How does a small helical protein grip a surface where greasy side chains lie among threonines, charged groups and exposed backbone? It has to cover the nonpolar parts while compensating any polar group it cuts off from water. That is the problem posed by this site on ribonuclease P/MRP protein subunit POP5 from Auxenochlorella protothecoides. All structures and binding effects here are computed, not observed.

The target sequence: MVRFKNRYMVFELEWKHDSGSAGLNELKLLQVFRQAVQDLHGEALLGLVLASLQVKYYNPLQHLCVVRCGRDDHTKVWAALTCLTAIKNEPVAIRLVHLTGDVNACKALMLKTLPEDDGAGPNAKIFAQARLNIEAMEV

The starting 72-residue minibinder: MTLKELVEIAEKMVENGPSQEGFDKIVEGRWLLYDIKQEIKKAEEAGSKELKELKKLYAEFIKLIKKAYNNQ

Predicted structure:
């Protein structure tokens, strides 16, 4: 049995309005992204694509997410997200900023995106949890 | 940027395959695509047959994007 090869895509979400990311998390993004793939490409191509599609990380303060998919599917996923114009009726632009097949390279990149810890801000707990979530990211 | 220019970008993607450059140009047209989808939705909800040419061109754009992947 052939082992699957994966791709990790880091996407930036640019919201048209400052409140656009309210209430989103990895699970809700996955549901939206699965629907976007289905809408663009149709149901006939989707079984294997959707089985491997995951949202591994989302930080709404950074406007970044990590999407995992199969190597052979990544361009289809990329196209679907590029053509997605809104999430929950909030206008959004989704841009690929990094592609790798190596989960450790992805983790290293995502750790670099985190602000230095100032320990005092209202977001400090969110970034501390984000660091933990990045470190826990597996294949 | 116009919807016609986005169609031309998609046509090149069919010919040459998908590329970072092609997708980046589509992202530059994101707000245009959003506005077009909203106008088409409004016309359909109102039962209006206006915007027929816009609907046709938008559908052609989507068809070309799908073709670029399925023919590669």
């Amino acid at each position: 049995m052939v082992r699957f090869k994966n791709r990790y895509m880091v996407f930036e979400l640019e919201w048209k309005h400052d409140s656009g990311s309210a209430g989103l998390n990895e699970l809700k993004l996955l549901q939206v992204f699965r629907q976007a793939v289905q809408d663009l490409h149709g149901e006939a191509l989707l079984g294997l694509v959707l089985a491997s599609l995951q949202v591994k990380y989302y930080n709404p303060l950074q406007h970044l997410c990590v999407v995992r998919c199969g190597r052979d599917d990544h361009t289809k996923v990329w196209a679907a997200l590029t053509c997605l114009t809104a999430i929950k009726n909030e206008p959004v632009a989704i841009r690929l900023v990094h592609l790798t097949g190596d989960v450790n390279a992805c983790k290293a990149l995502m750790l670099k995106t985190l602000p230095e810890d100032d320990g005092a801000g209202p977001n400090a707990k969110i970034f501390a949890q984000a660091r933990l979530n990045i470190e826990a990211m597996e294949v | 940027m116009t919807l016609k220019e986005l169609v031309e970008i998609a046509e090149k993607m069919v010919e040459n395959g998908p590329s970072q450059e092609g997708f980046d140009k589509i992202v530059e047209g994101r707000w245009l695509l959003y506005d077009i989808k909203q106008e088409i939705k409004k016309a359909e909800e109102a039962g209006s047959k206006e915007l027929k040419e816009l609907k046709k061109l938008y559908a052609e754009f989507i068809k070309l994007i799908k073709k670029a992947y399925n023919n590669q």

Each variant is made from, and compared with, the template, meaning the best design so far. Changes always refer to binder residues.

What is the verdict on I26F/L33F? Detrimental, by prediction. On the binder's second helix, I26 rests against target T82, while L33 only grazes target T85. With phenylalanine at both positions, the binder cannot be placed reliably. The rings may be too bulky, but there are no trustworthy new contacts to show this, and the starting design remains the template.

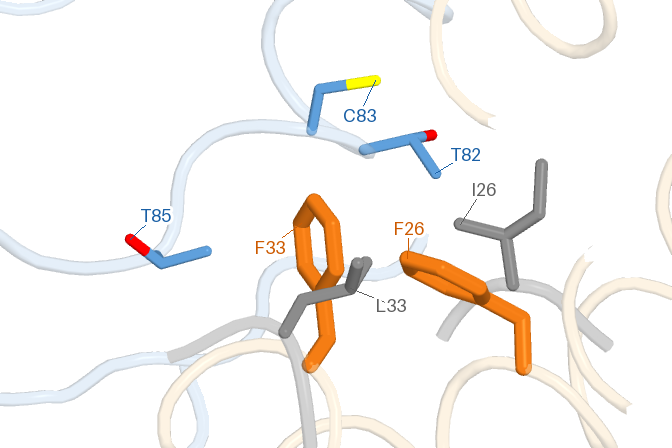
I26F/L33F near target T82, C83 and T85, with old side chains gray, new ones orange and target residues blue. In every panel, a dashed line is a polar contact in that particular model; the description keeps to bonds found in a majority of the models.

Does K66R weaken binding? No, it is predicted to strengthen it. On the third helix, binder K66 lies against target L40. Arginine keeps that contact and adds hydrogen bonds to the backbone of target D39 and L40, probably because its broad guanidinium group can serve neighbouring carbonyls at once. K66R enters the template.

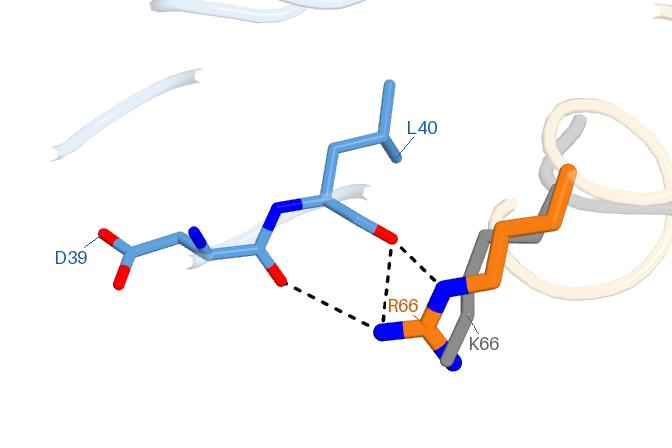
K66R beside target D39 and L40.

How does Q20N/F23I affect affinity for the target? Predicted affinity decreases. In the second helix, asparagine still meets target W78, and isoleucine retains phenylalanine's contacts with target W78 and T82 but misses A79. Packing on target T85 and L40 also thins elsewhere. The shorter, branched isoleucine may cover this target helix less well, though either change could be responsible. Neither is kept.

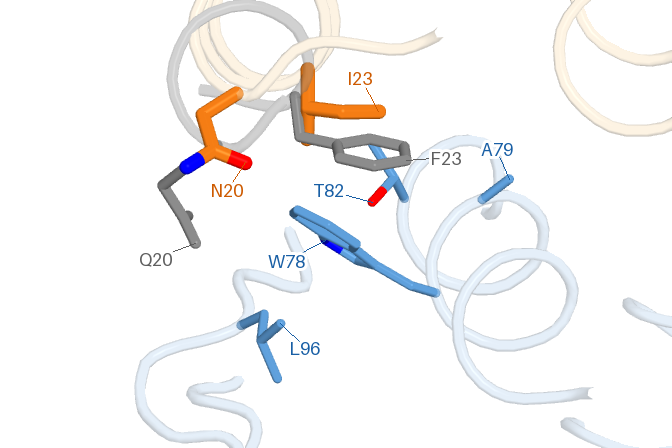
Q20N/F23I with target W78, A79, T82 and L96.

Would R30Q/L33F compromise the binder's hold? Yes, the modelled hold loosens. From the second helix, binder R30 hydrogen-bonds to the backbone of target T82, L84 and V92. Glutamine keeps only the T82 bond and sheds most of the packing. Binder F33 settles on target T85, while binder K37 stops packing there. Losing arginine's reach is a plausible cause, and the template stands.

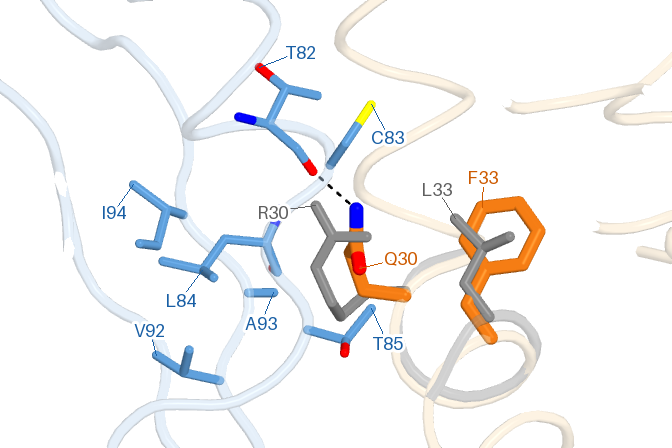
R30Q/L33F with target T82, L84, T85, V92 and A93.

What is the verdict on R30Q/I65R? It is predicted to be detrimental and is set aside. Glutamine here bonds to the backbone of target T82 and L84 but packs only against A93. On the third helix, binder R65 keeps isoleucine's contact with target C83 and loses L40. Binder F23 and I26 also leave target T82. Gains elsewhere, including a salt bridge from binder D35 to target K16, apparently cannot repay the lost packing.

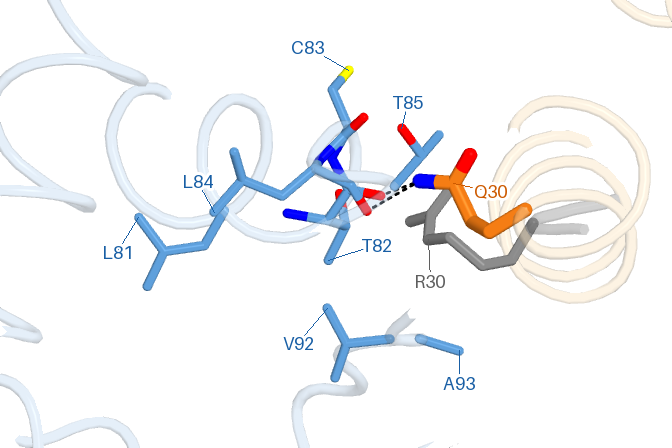
R30Q with target T82, L84, T85, V92 and A93.

Does D24E weaken binding? No, predicted binding looks unaffected. Binder D24, in the second helix, has no lasting partner, whereas the longer glutamate forms a salt bridge with target R95. Meanwhile, binder R66 loses its bond to target D39. These effects may cancel, or water may compete too well for the new ion pair to matter. The template keeps D24.

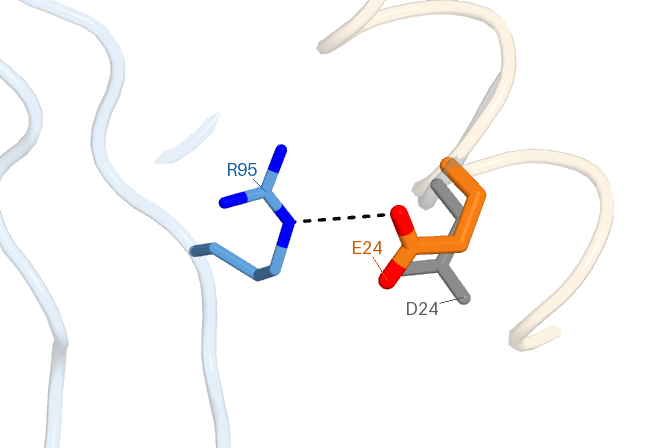
D24E beside target R95.

What does W31R do to affinity? Computed affinity falls sharply. Binder W31 spreads from the second helix across target K16, P91, V92 and A93. With arginine, no dependable bound arrangement emerges. The broad indole ring probably provides a fit that a flexible cation cannot, especially beside a target lysine. W31 stays.

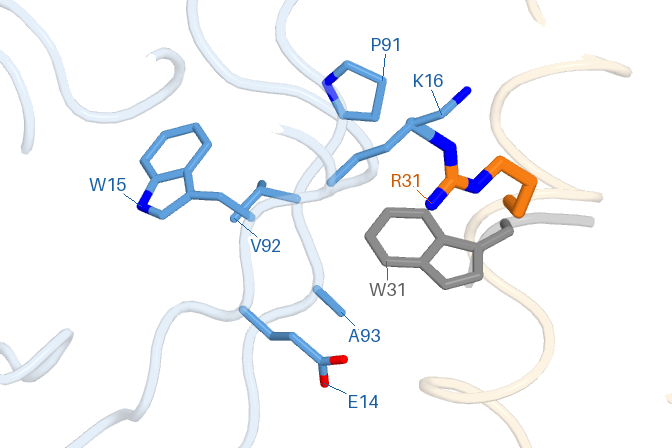
W31R with target E14, K16, P91, V92 and A93.

Would Y34I compromise the hold on the target? Yes, severely, according to the prediction. A helical turn beyond W31, binder Y34 covers the target loop residues T85, A86 and P91. The isoleucine variant has no reliable placement, which suggests that a flat, far-reaching ring matters here more than greasiness alone. Y34 is retained.

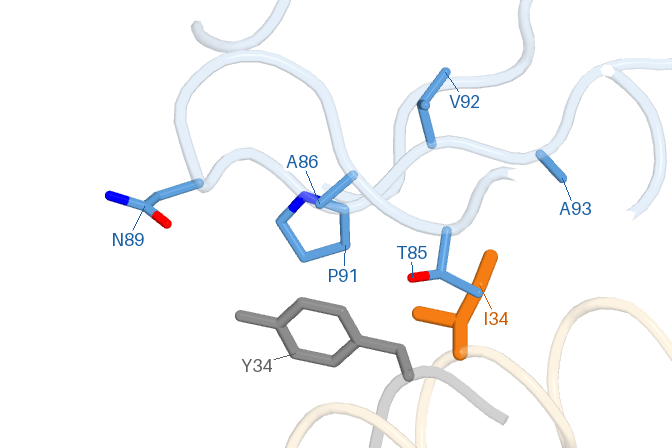
Y34I with target T85, A86, N89 and P91.

What is the verdict on I62F/R66L? Detrimental to modelled binding. Both original third-helix residues touch target L40, but F62 meets target C83 instead, and L66 meets target H41. Leucine's side chain cannot make arginine's hydrogen bonds, and binder K37 also lets go of target T85. Giving up polar links and L40 coverage probably outweighs the new packing, and the pair is dropped.

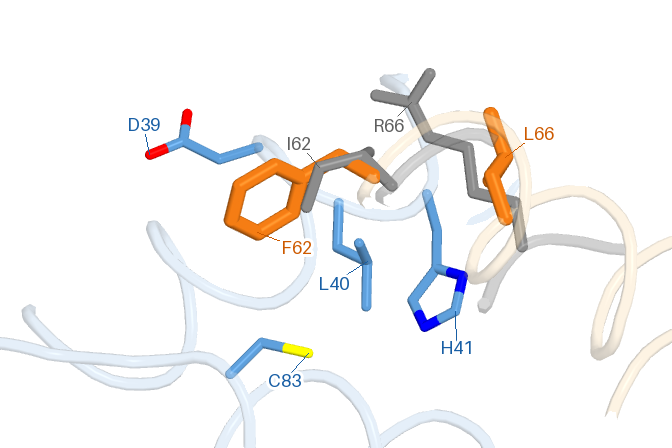
I62F/R66L with target D39, L40, H41 and C83.

Does Q20P weaken binding? Yes, it is expected to. Proline sits against target W78 just as glutamine does, so the contacts do not explain the decline. It does remove a polar side chain and constrain the backbone near the start of the second helix, either of which might matter. Q20 remains.

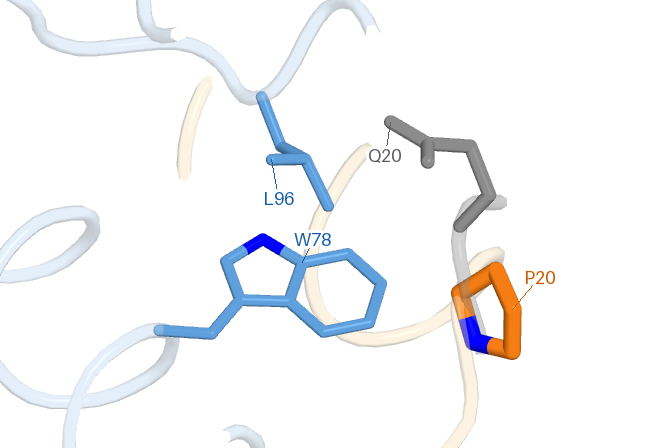
Q20P beside target W78 and L96.

How does K12R/Y69K affect affinity? Predicted affinity increases. Binder position 12, on the first helix, makes no persistent target contact in either form. In the binder's tail, Y69 lies on target T75 and A79, whereas lysine lies on target H41 and K76, despite the latter's like charge. Binder F61 gains target C83, and binder R66 loses its bond to target D39. This mixed picture offers no clear explanation, but both changes join the template.

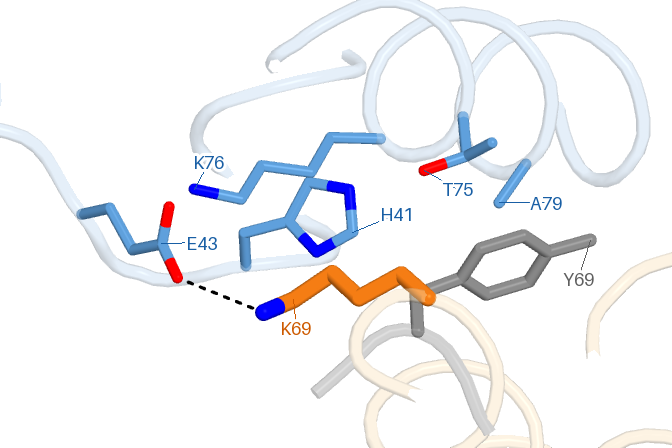
Y69K with target H41, T75, K76 and A79.

Would P18S/Q20W compromise the binder's hold? Yes, the predicted hold is much weaker. Binder P18, in the loop before the second helix, touches target T75, and serine does not. Tryptophan forfeits a hydrogen bond that Q20 makes to the backbone of target L96 in this template. It spreads over target W78, A79 and T82, possibly crowding binder F23, which loses T82. Neither change is adopted.

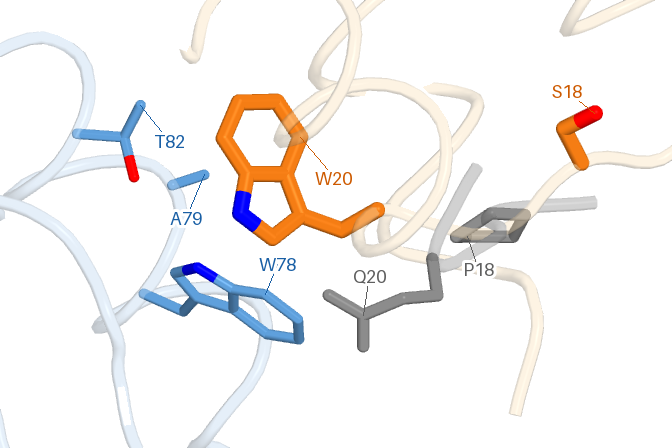
P18S/Q20W near target W78, A79 and T82, with the old binder overlaid on the new pose.

What is the verdict on V27P/E53K? Strongly detrimental in the prediction, so the template is unchanged. Binder V27 leans on target R95, a contact proline loses, while position 53 on the third helix has no steady partner before or after. The binder shifts, and its F23 leaves target W78 and A79. Proline disrupting the second helix is the likelier cause, though it is not tested alone.

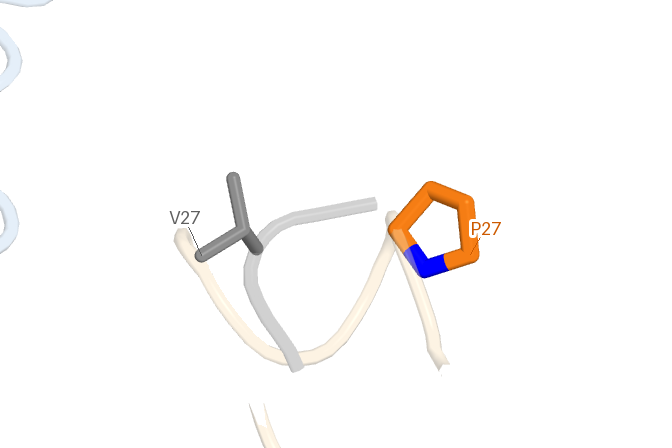
V27P with the old binder overlaid on the new pose and no target residue near enough to draw.

Does P18E/I26N weaken binding? Yes, computed binding is far weaker. The polar replacements give up proline's contact with target T75 and isoleucine's with target T82. The binder moves, separating its Q20 from target L96 and its F23 from target W78 and A79. The original nonpolar contacts may help seat the whole helix, and both residues stay.

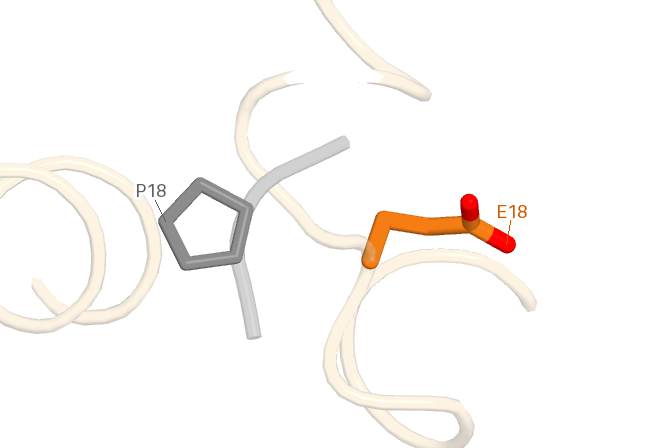
P18E with the old binder superimposed on the new pose and no target residue within drawing range.

What effect does Q20M/I26M have on affinity? Predicted affinity drops steeply. Binder M20 touches target W78 and L96 but lacks glutamine's hydrogen bond to the L96 backbone, while binder M26 still meets target T82. The missing bond and added flexibility may contribute, although such similar contacts hardly explain so large a loss. The variant is discarded.

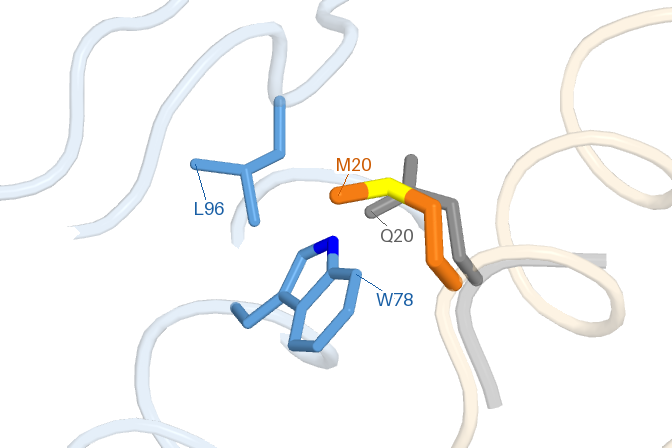
Q20M beside target W78 and L96.

Would F23M/K37Q compromise the hold? Unlikely; the modelled hold tightens. Methionine covers target W78, A79 and T82 as phenylalanine does, including the alanine that isoleucine misses. Further along the second helix, glutamine preserves lysine's hydrogen bond to target T85 and adds packing there. Binder R30 trades a salt bridge with target E14 for backbone bonds to target T82 and L84, which the current template lacks. The helix may simply sit better, and both changes are carried forward.

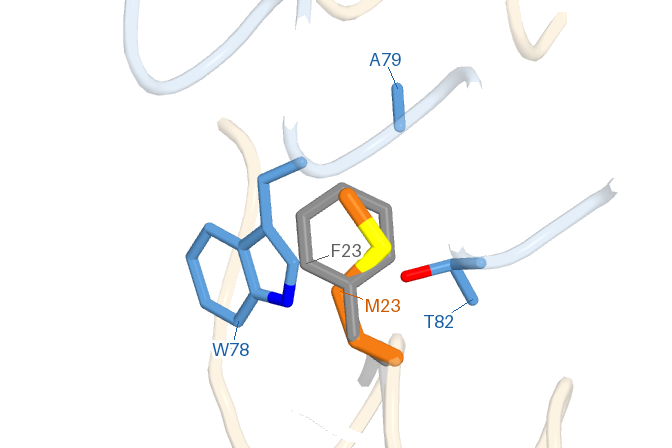
F23M with target W78, A79 and T82.

What is the verdict on S19V? Highly detrimental to predicted binding. Serine and valine alike merely brush target W78 from this binder loop, so local contacts leave the result unexplained. Farther away, binder R30 loses its bond to the backbone of target V92. Serine may cap the start of the second helix, which valine's side chain cannot do. S19 is kept.

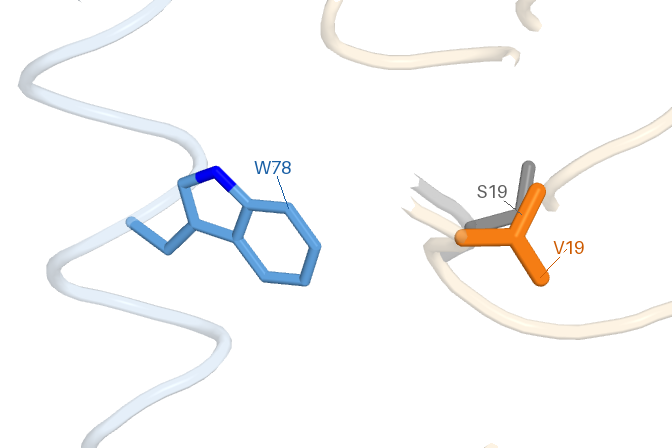
S19V beside target W78.

Does R30K/N70Y weaken binding? No, it strengthens it in the prediction. Lysine loses target V92 but keeps the backbone bonds to target T82 and L84 and, unlike glutamine, still lies along L84 and T85. In the binder's tail, N70 has no regular partner, whereas Y70 nestles against target H41, T75, K76 and A79 and bonds through its own backbone to T75. Binder K69 leaves target K76, and binder R66 regains target D39. The tyrosine plausibly helps, but the credit cannot be divided. Both changes are kept.

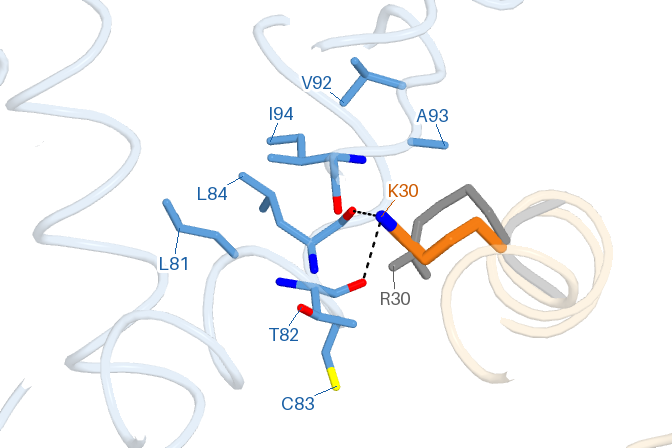
R30K with target T82, C83, L84, V92 and A93.

The best design overall carries K12R/F23M/R30K/K37Q/K66R/Y69K/N70Y. It is predicted to bind far better than the starting design, and its interface is modelled with confidence.

Its sequence: MTLKELVEIAERMVENGPSQEGMDKIVEGKWLLYDIQQEIKKAEEAGSKELKELKKLYAEFIKLIRKAKYNQ

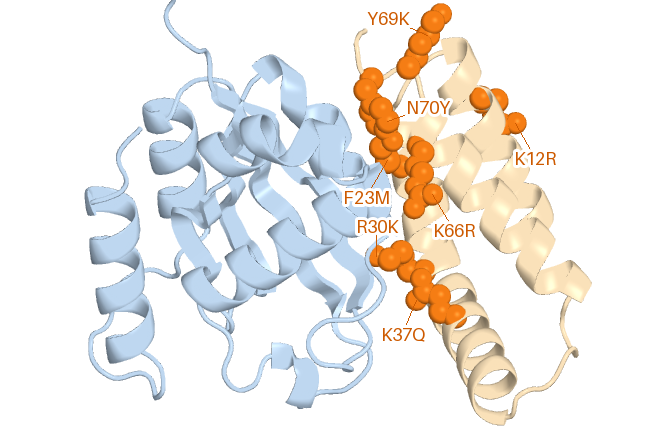
The whole final complex, with the target pale blue, the binder pale orange and side chains that differ from the start as orange spheres.

What, then, does this target want from a binder? The predictions favor an interface carried by the second helix, with the aromatic rings of binder W31 and Y34 around target P91 and a long, positively charged side chain at position 30 reaching the backbone of target T82 and L84. They also favor glutamine at 20 beside target W78, methionine or phenylalanine at 23 spanning target W78, A79 and T82, compact nonpolar residues at 26 and 27, and a hydrogen-bonding partner for target T85 at 37. Beyond that helix, the favored design sets isoleucine at 65 against target L40 and C83, arginine at 66 against the backbone of target D39 and L40, and tyrosine at 70 near target H41 and T75.

The predictions argue against disturbing binder P18 and S19, putting proline in the second helix, replacing the rings at 31 and 34, or trading hydrogen bonds to the target backbone for nonpolar bulk. Single changes support the preferences at binder positions 19, 20, 31, 34 and 66, while the others rest on paired changes and are less certain.